Mutations in an antibody Fv against a bacterial MoaD/ThiS family protein

The starting design is an antibody Fv modeled against a bacterial MoaD/ThiS family protein, which it meets mainly through its heavy-chain loops. All structures and outcomes here are computed predictions, untested by experiment.

Target: MKVEVSLYGSLARYLPEGTQGRTVVLDCPDGATVEQVIDQLGIPKPYPTMLLVNGIHADPDTPLNEGDPLALFPPLAGGYNGVPMPKTADCDE

Starting design: VH: QVQLVQSGAEVKKPGASVKVSCKAFGYTNPFYAIHWVRQAPGQGLEWVGWISINNGVRRYAQKFQGRVTMTRDTSISTAYMELSRLRSDDTAVYYCARYDFSTNIWALDYWGQGTMVTVSS VL: DIQMTQSPSSVSASVGDRVTIACQASQSISIYLNWYQQRPGKAPQLLIYKASNLFSGVPSRFSGSGSGTDFTLTINSLQPEDFATYYCQQLYVGQPTFGGGTKLEIK

Predicted structure:
């Protein structure tokens, strides 16, 4: 199974060497969850709280399908104690 | 059935490099990483780094940045750790261990037998 | 980096005893703590994962508990093959780190 993963902001440091831009296609076990796919990139816990699958907020245990786009965003600094609430709009070009 | 087999013991002089291999047997899928963990004589366990077998993603302990290189050859299910500019305090048993990305274990479930690396002047 | 502190550093016990080993993380690691057993002259072996789950083939006399920063490994009815060094480990926050180990000597 292949999943397209896009890493935004400071998370781009976890892209594999030689990655062009901010998007990598990962080869994953069939039926892998979001957190299992993130794990393959070596991103440490706690995982980013803003996880989008097909542009929709997802939980870490959400199963993925072939070709699903997964987007990861870093938490926003300066929010309330608790989960940051970033906008779901696309990033600038 | 799942087994990791490491290369044999090495004796090196200070300033040299060593390359240790870890071959996997009995695995049915490529979705795992090999972690490298060392143990100096009479001491505890120290993490060196890991490399993903299927995608080549690698991470090194900060202590070893610039001295360690981890590679893999997927055609023979083998991971390698090379440590350069050796010094006497690099004398240790070097273990490889598996981390399976396809399970919910999230631990080092199978370990190689270890490779003794002795650095002596 | 997360510092993992094990106590005691060593313990002597008799066959049949109950032994408890503690592990403390310098910050919360939730339930993401693993225990390894290393018999003399052997590679480490996975004993417990995610604080309390026994790995395949591990005897039921072993148990783990805890969450956050404080974790324990308990061996009920100690057997001769249980003399070993025990290591806790986290690999979920920052770079993976091991505790200093607890050497269990059978007497």
């Amino acid at each position: 199974m292949k999943v397209e993963v896009s890493l935004y902001g400071s998370l781009a440091r976890y892209l594999p060497e030689g990655t062009q831009g901010r998007t990598v296609v990962l080869d994953c076990p069939d039926g892998a969850t979001v957190e299992q796919v993130i794990d393959q990139l070596g991103i440490p816990k706690p995982y980013p709280t803003m996880l989008l699958v097909n542009g929709i907020h997802a939980d870490p245990d959400t199963p993925l399908n072939e070709g699903d786009p997964l987007a990861l965003f870093p938490p926003l600094a300066g929010g309330y104690n608790g989960v940051p609430m970033p906008k779901t709009a696309d990033c600038d070009e | 059935q799942v087994q990791l087999v490491q290369s044999g013991a090495e004796v090196k002089k200070p300033g040299a490099s060593v390359k240790v291999s870890c071959k996997a047997f009995g695995y049915t899928n490529p979705f795992y990483a090999i972690h490298w963990v060392r143990q100096a004589p009479g001491q505890g366990l120290e993490w060196v780094g890991w490399i993903s077998i299927n995608n080549g993603v690698r991470r090194y302990a900060q202590k070893f940045q610039g001295r360690v290189t981890m590679t893999r050859d997927t055609s023979i299910s083998t991971a390698y750790m090379e440590l350069s500019r050796l010094r006497s305090d690099d004398t240790a048993v070097y273990y490889c261990a598996r981390y399976d990305f396809s399970t919910n274990i999230w631990a080092l479930d199978y370990w190689g037998q270890g490779t003794m690396v002795t650095v002596s002047s | 980096d997360i510092q993992m502190t094990q106590s005691p550093s060593s313990v002597s016990a008799s066959v049949g005893d109950r032994v408890t080993i503690a592990c403390q993380a310098s910050q919360s690691i939730s339930i993401y703590l693993n225990w390894y057993q290393q018999r003399p002259g052997k590679a480490p072996q996975l004993l417990i994962y995610k604080a309390s789950n026994l790995f395949s083939g591990v005897p039921s006399r072993f148990s783990g508990s805890g969450s956050g920063t404080d974790f324990t490994l308990t061996i009920n009815s100690l057997q001769p093959e249980d003399f070993a060094t025990y290591y806790c480990q986290q690999l979920y926050v920052g770079q993976p780190t091991f505790g200093g180990g607890t050497k269990l000597e059978i007497k």

Binder residues carry H: or L: for the heavy or light chain, numbered sequentially along each; unprefixed residues belong to the target.

In CDR-H1, H:Phe31 lies across Asp27, Cys28 and Pro29, where a strand runs into a loop. CDR-H2 reaches from that strand to Tyr14, Pro16, Leu41 and Gly42. CDR-H3 covers the helix bearing Glu35, Asp39 and Gln40, while L:Tyr32 and L:Tyr92 meet Lys45 in the loop beyond it.

1. The first design has isoleucine in place of H:Val57, a CDR-H2 residue resting on Pro16 and Leu41. The modeled complex suggests that this tightens binding relative to the start, and it becomes the running best. Isoleucine touches the same residues, so its extra carbon probably fills this hydrophobic patch more completely.

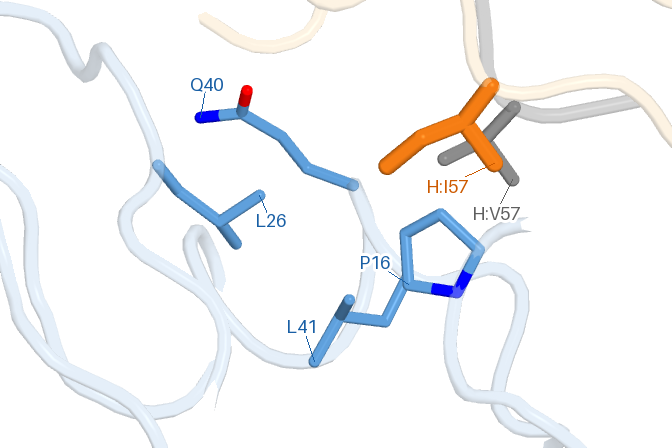
Isoleucine (orange) in place of H:Val57 (gray), with target residues Pro16, Leu26, Gln40 and Leu41 in blue. The close-ups each come from a single predicted structure, whose polar contacts are dashed; the text goes by what most predictions agree on, which may be fewer bonds.

2. Glycine goes in place of H:Trp106 in CDR-H3, whose ring lies against Glu35 and Lys45. In the model, this renders the binder less sticky than the running best, so tryptophan stays. Glycine makes no lasting contact, and H:Asn55 loses its hydrogen bond to Gln40. Removing the side chain presumably leaves a gap in the interface.

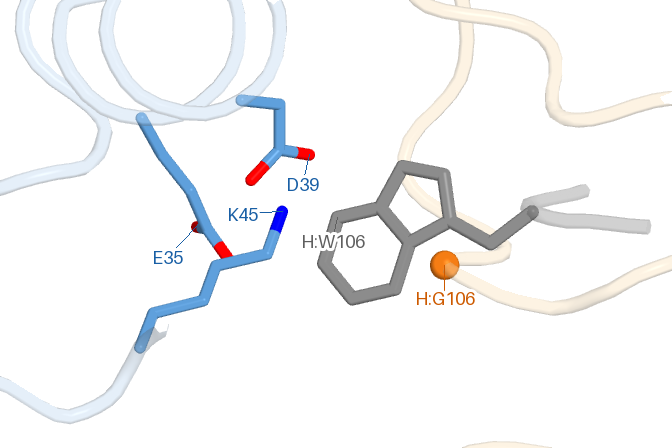
Glycine in place of H:Trp106, with Glu35, Asp39 and Lys45.

3. This design has asparagine in place of H:Tyr99, a CDR-H3 residue that leans on Asp39 and hydrogen-bonds to it. Predicted affinity decreases sharply, and the mutation is dropped. The variant cannot be placed reliably on the target, so its contacts are unknown, though asparagine may be too short to reach Asp39.

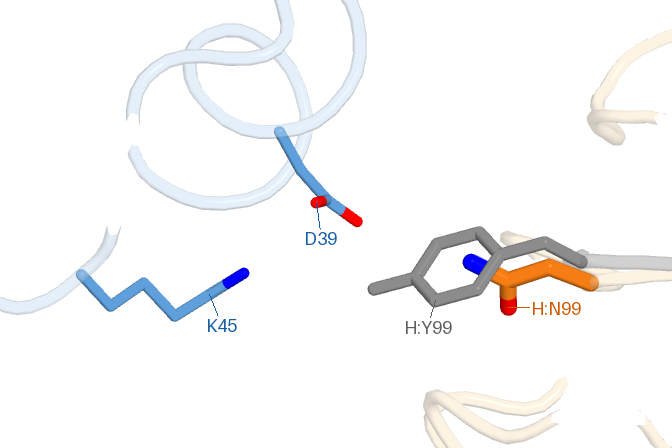
Asparagine in place of H:Tyr99, laid onto the earlier design's pose, with Asp39 and Lys45.

4. Histidine in place of H:Tyr99 exchanges the phenol that meets Asp39 for a smaller ring. The model suggests looser binding than for the running best, which stands. Histidine holds no consistent contact, and the Fv sits differently on the target. A polar aromatic ring alone is apparently not enough here.

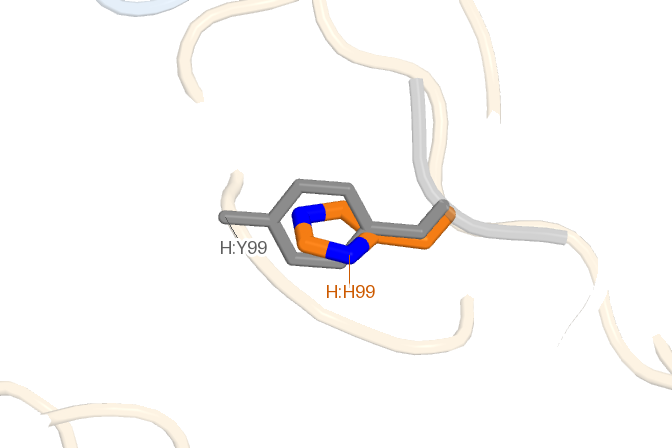
Histidine in place of H:Tyr99, with the old binder laid onto the new pose.

5. Aspartate in place of H:Trp106 puts a negative charge where the indole touches Glu35 and Lys45. The binder is predicted to be less sticky, and the mutation is set aside. Aspartate forms a salt bridge with Lys45, and H:Ser102 gains a backbone hydrogen bond to Gln36. But the new carboxylate also sits close to Asp39, and that repulsion, with the loss of ring packing, likely outweighs the gains.

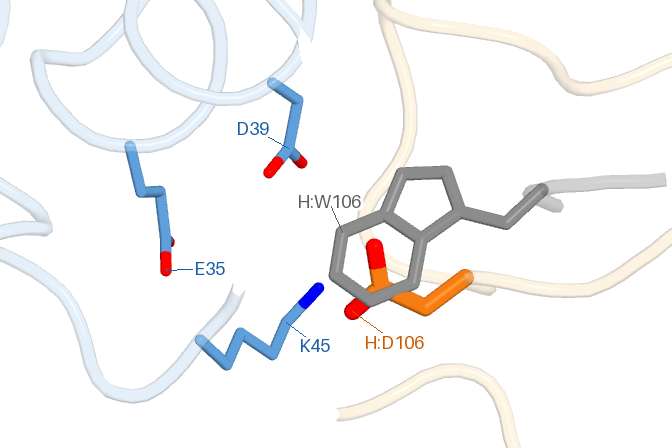
Aspartate in place of H:Trp106, with Glu35, Asp39 and Lys45.

6. Next comes glutamine in place of H:Ile57, the side chain covering Pro16 and Leu41. Computed affinity falls steeply, so isoleucine is retained. No dependable pose emerges to explain this, but a polar amide is plausibly a poor match for a patch that accepts valine and prefers isoleucine.

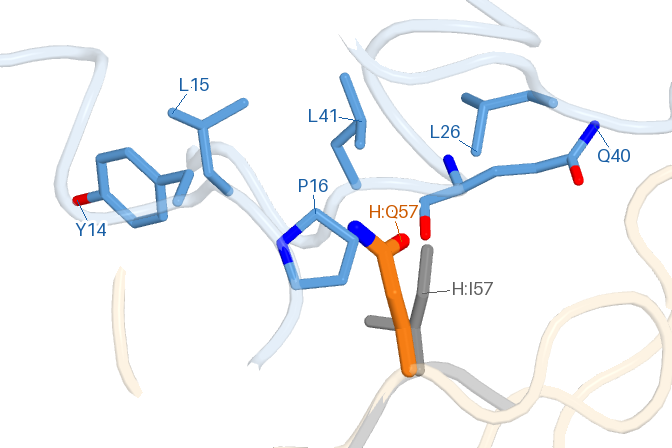
Glutamine in place of H:Ile57, laid onto the earlier design's pose, with target residues including Pro16 and Leu41.

7. Leucine goes in place of H:Arg59 in CDR-H2, which rests against Tyr14 and hydrogen-bonds to the backbones of Tyr14 and Leu41. The modeled complex points to looser binding, and arginine stays. Leucine only grazes Gly42, although H:Trp106 picks up contact with Asp39. The position seems to need arginine's reach and its ability to donate hydrogen bonds to backbone carbonyls.

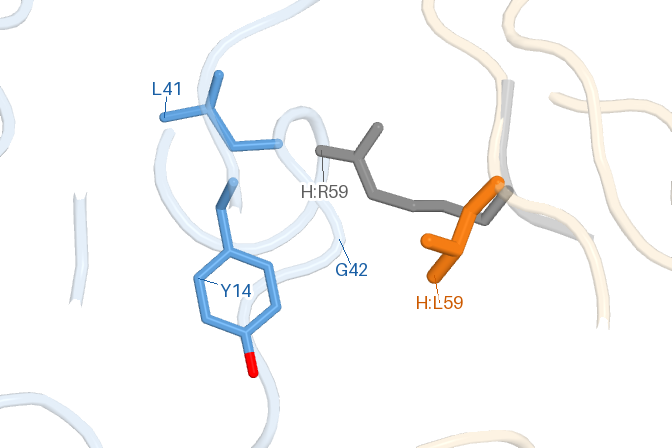
Leucine in place of H:Arg59, with Tyr14, Leu41 and Gly42.

8. Serine in place of H:Thr103 removes a methyl group from a CDR-H3 residue that just brushes Gln36. The modeled binder is about as sticky as before, and the running best keeps threonine. Serine brushes Gln36 just as lightly, which suggests that the methyl contributes little.

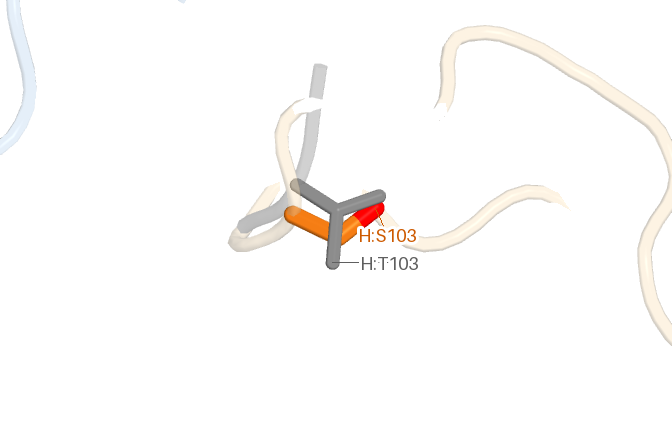
Serine in place of H:Thr103, in close-up.

9. This design has tyrosine in place of H:Asn55, a CDR-H2 residue hydrogen-bonded to Gln40 and the backbone of Asp27. Predicted affinity drops far below that of the running best, so asparagine remains. Tyrosine keeps the Asp27 bond and lies against Leu26, but the Gln40 bond is gone, as is the one from H:Arg59 to the Tyr14 backbone. The bulky ring may disturb how the loop seats.

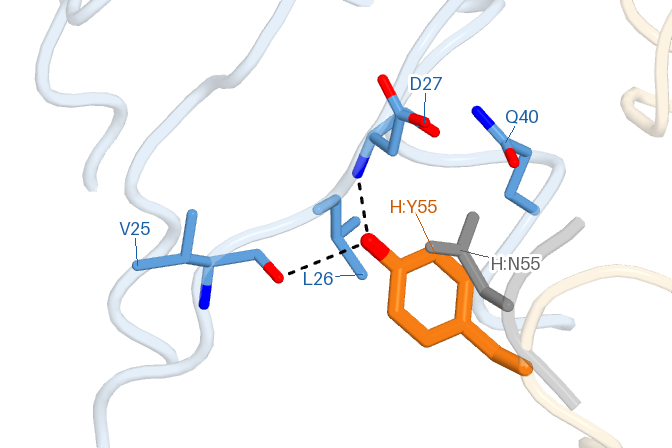
Tyrosine in place of H:Asn55, with Val25, Leu26, Asp27 and Gln40.

10. In CDR-L3, glutamate goes in place of L:Gly94, which scarcely reaches Pro44. The model suggests tighter binding, and this becomes the running best. Glutamate settles against Pro44, H:Ser102 gains a backbone hydrogen bond to Gln36, and H:Trp106 now touches Asp39. The hydrogen bonds from H:Asn55 to Gln40 and from H:Arg59 to the Tyr14 backbone are lost. The benefit may come from covering the proline and a small resettling of the interface; the contacts show no role for the charge.

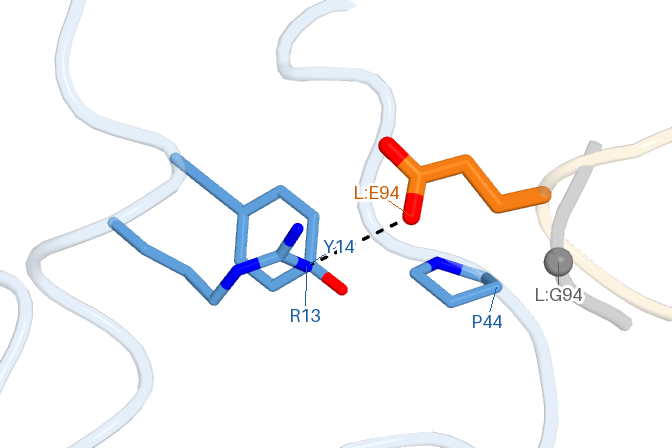
Glutamate in place of L:Gly94, with Arg13, Tyr14 and Pro44.

11. Serine goes in place of H:Phe101, the CDR-H3 ring lying over Asp39 and Gln40 on the helix. The binder is predicted to be much less sticky, so phenylalanine stays. Serine hydrogen-bonds to both residues and still touches Gln40, and the bonds lost in design 10 return, but H:Trp106 comes away from Asp39 and Tyr47. Added hydrogen bonds apparently cannot replace aromatic packing here, perhaps because polar groups must give up water to form them.

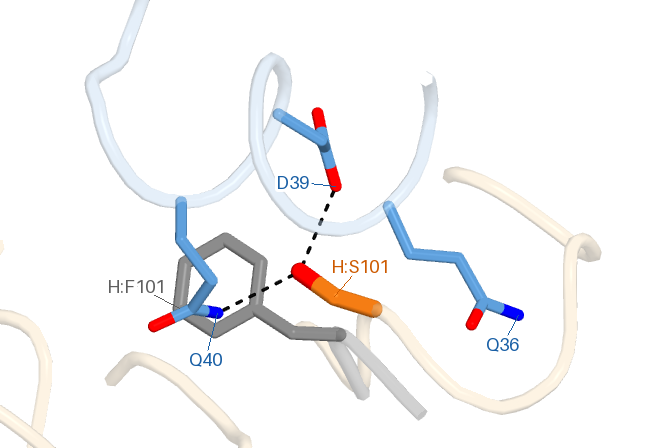
Serine in place of H:Phe101, with Gln36, Asp39 and Gln40.

12. Glutamine in place of H:Tyr99 substitutes a flexible amide for the phenol on Asp39. Computed affinity decreases greatly, and the running best is unchanged. Glutamine finds no stable partner on the target, and H:Trp106 loses contact with Glu35 and Tyr47. Tyrosine may therefore brace its CDR-H3 neighbor as well as holding Asp39.

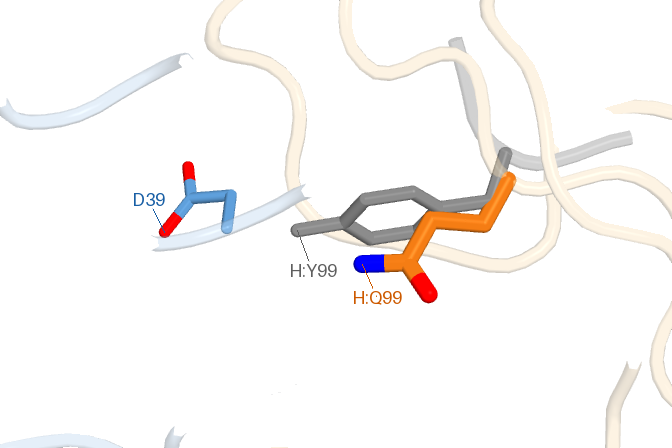
Glutamine in place of H:Tyr99, with Asp39.

13. Here valine stands in place of H:Phe31, whose ring spans Asp27, Cys28 and Pro29. The modeled complex indicates looser binding, and the mutation is not kept. Valine touches Cys28 and Pro29 but misses Asp27. H:Asn55 gains contact with Leu26 and hydrogen bonds to Gln40 and the Asp27 backbone, which seemingly do not make up for the ring's broader coverage.

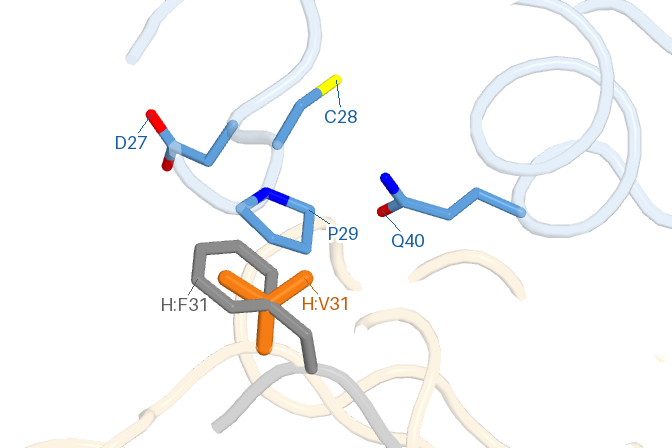
Valine in place of H:Phe31, with Asp27, Cys28, Pro29 and Gln40.

14. Leucine in place of H:Tyr99 puts a purely hydrophobic side chain where tyrosine bonds to Asp39. In the model the binder becomes less sticky, so tyrosine is kept. Leucine has no persistent target contact, and H:Trp106 again parts from Glu35 and Tyr47. Hydrophobic bulk seems insufficient without tyrosine's length and hydroxyl.

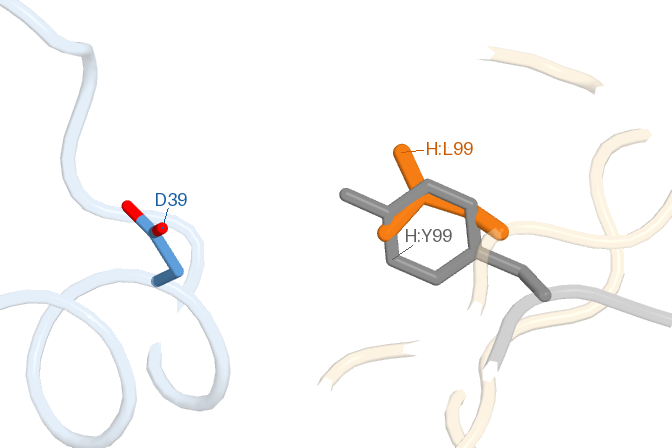
Leucine in place of H:Tyr99, with Asp39.

15. Lysine goes in place of H:Trp106, which in the running best touches Glu35, Asp39, Lys45 and Tyr47. Predicted affinity increases, and this design becomes the running best. Lysine forms salt bridges with Glu35 and Asp39 and a hydrogen bond to Tyr47. Matching the charge of this acidic helix face is probably worth more than covering it with a ring, a reading that also fits the predicted losses with glycine, which does neither, and aspartate, which brings a like charge.

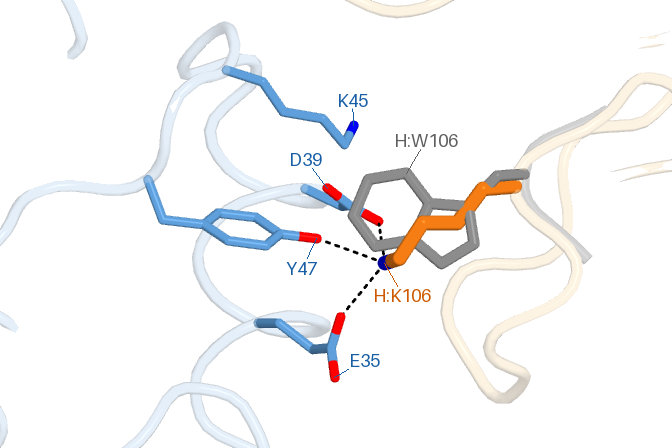
Lysine in place of H:Trp106, with Glu35, Asp39, Lys45 and Tyr47.

16. Asparagine in place of H:Tyr99 comes up again, now alongside L:Glu94 and H:Lys106, in a background where tyrosine still rests on and bonds to Asp39. The model suggests looser binding, and the running best stands. Asparagine makes no sustained contact with the target. The lysine's salt bridge to Asp39 does not appear to make tyrosine dispensable.

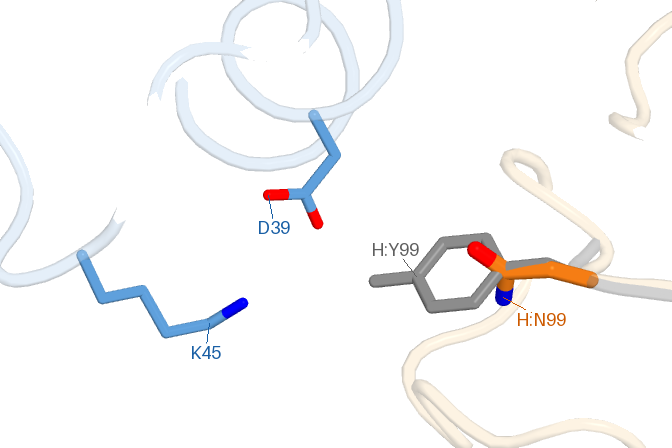
Asparagine in place of H:Tyr99, with Asp39 and Lys45.

17. This design has valine in place of H:Ser102, a CDR-H3 residue that touches Pro29 and makes a backbone hydrogen bond to Gln36. The binder is computed to be less sticky, so serine stays. Valine preserves both contacts, H:Phe101 gains a backbone hydrogen bond to Gln36, and H:Lys106 meets Lys45, while H:Asn104 loses its hydrogen bond to Gln36. That loss may matter, but the contacts do not clearly explain the result.

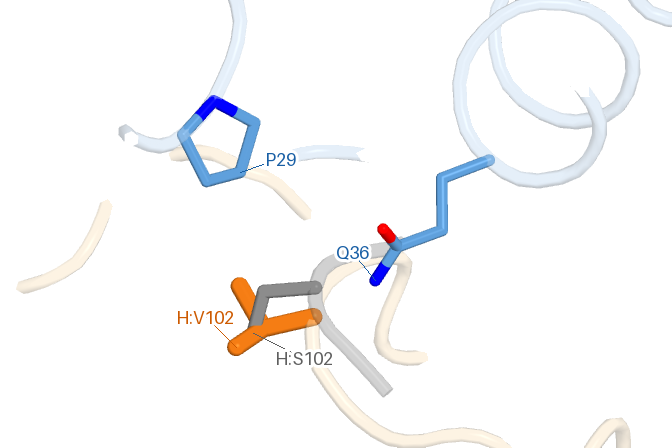
Valine in place of H:Ser102, with Pro29 and Gln36.

18. Threonine in place of H:Tyr99 trades the phenol that engages Asp39 for a hydroxyl on a short, branched side chain. Predicted affinity falls sharply, and the mutation is dropped. Threonine keeps no regular contact with the target, presumably because its hydroxyl sits too close to the backbone to reach Asp39.

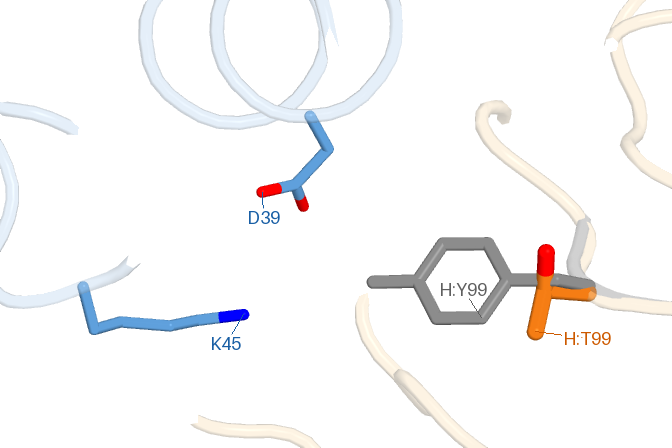
Threonine in place of H:Tyr99, with Asp39 and Lys45.

The best overall is design 15, carrying isoleucine in place of H:Val57, glutamate in place of L:Gly94 and lysine in place of H:Trp106. It is predicted to bind far better than the start, and its interface is modeled with confidence.

Final design: VH: QVQLVQSGAEVKKPGASVKVSCKAFGYTNPFYAIHWVRQAPGQGLEWVGWISINNGIRRYAQKFQGRVTMTRDTSISTAYMELSRLRSDDTAVYYCARYDFSTNIKALDYWGQGTMVTVSS VL: DIQMTQSPSSVSASVGDRVTIACQASQSISIYLNWYQQRPGKAPQLLIYKASNLFSGVPSRFSGSGSGTDFTLTINSLQPEDFATYYCQQLYVEQPTFGGGTKLEIK

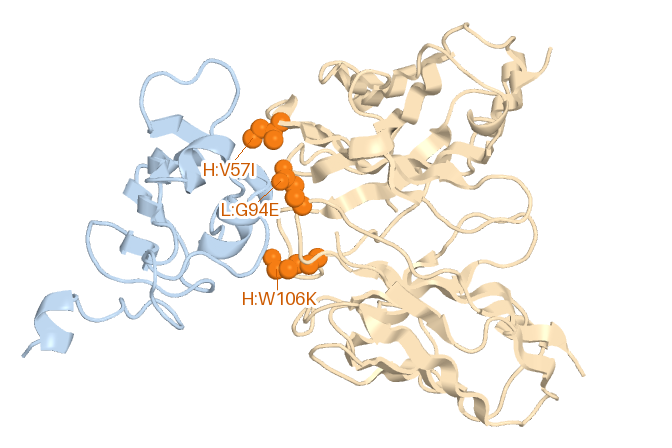
The whole final complex, with the target pale blue, the binder pale orange and the side chains that differ from the start as orange spheres.

The predictions favor a binder built around the target's acidic helix. Asp39 is its center, met by the hydrogen bond and ring of H:Tyr99 and by H:Phe101, which also covers Gln40. Tyrosine outperforms every replacement tried at H:99, polar or hydrophobic. At H:106 the preferred side chain is long and positive, bridging Glu35 and Asp39.

Around that center, the models favor an aromatic ring at H:31 over Asp27 to Pro29, isoleucine at H:57 against Pro16 and Leu41, and arginine at H:59 reaching the Leu41 backbone. They prefer small polar residues at H:55 and H:102, and glutamate over glycine at L:94 near Pro44, while H:103 accepts serine or threonine. L:Tyr32 and L:Tyr92 hold Lys45 in both the starting and final designs, though no mutation tests their importance.

The predictions argue against shrinking the rings at H:31, H:99 and H:101, even in exchange for new hydrogen bonds. They also disfavor an acid or a missing side chain at H:106, a polar amide on the hydrophobic patch at H:57, leucine at H:59, and added bulk at H:55 or H:102.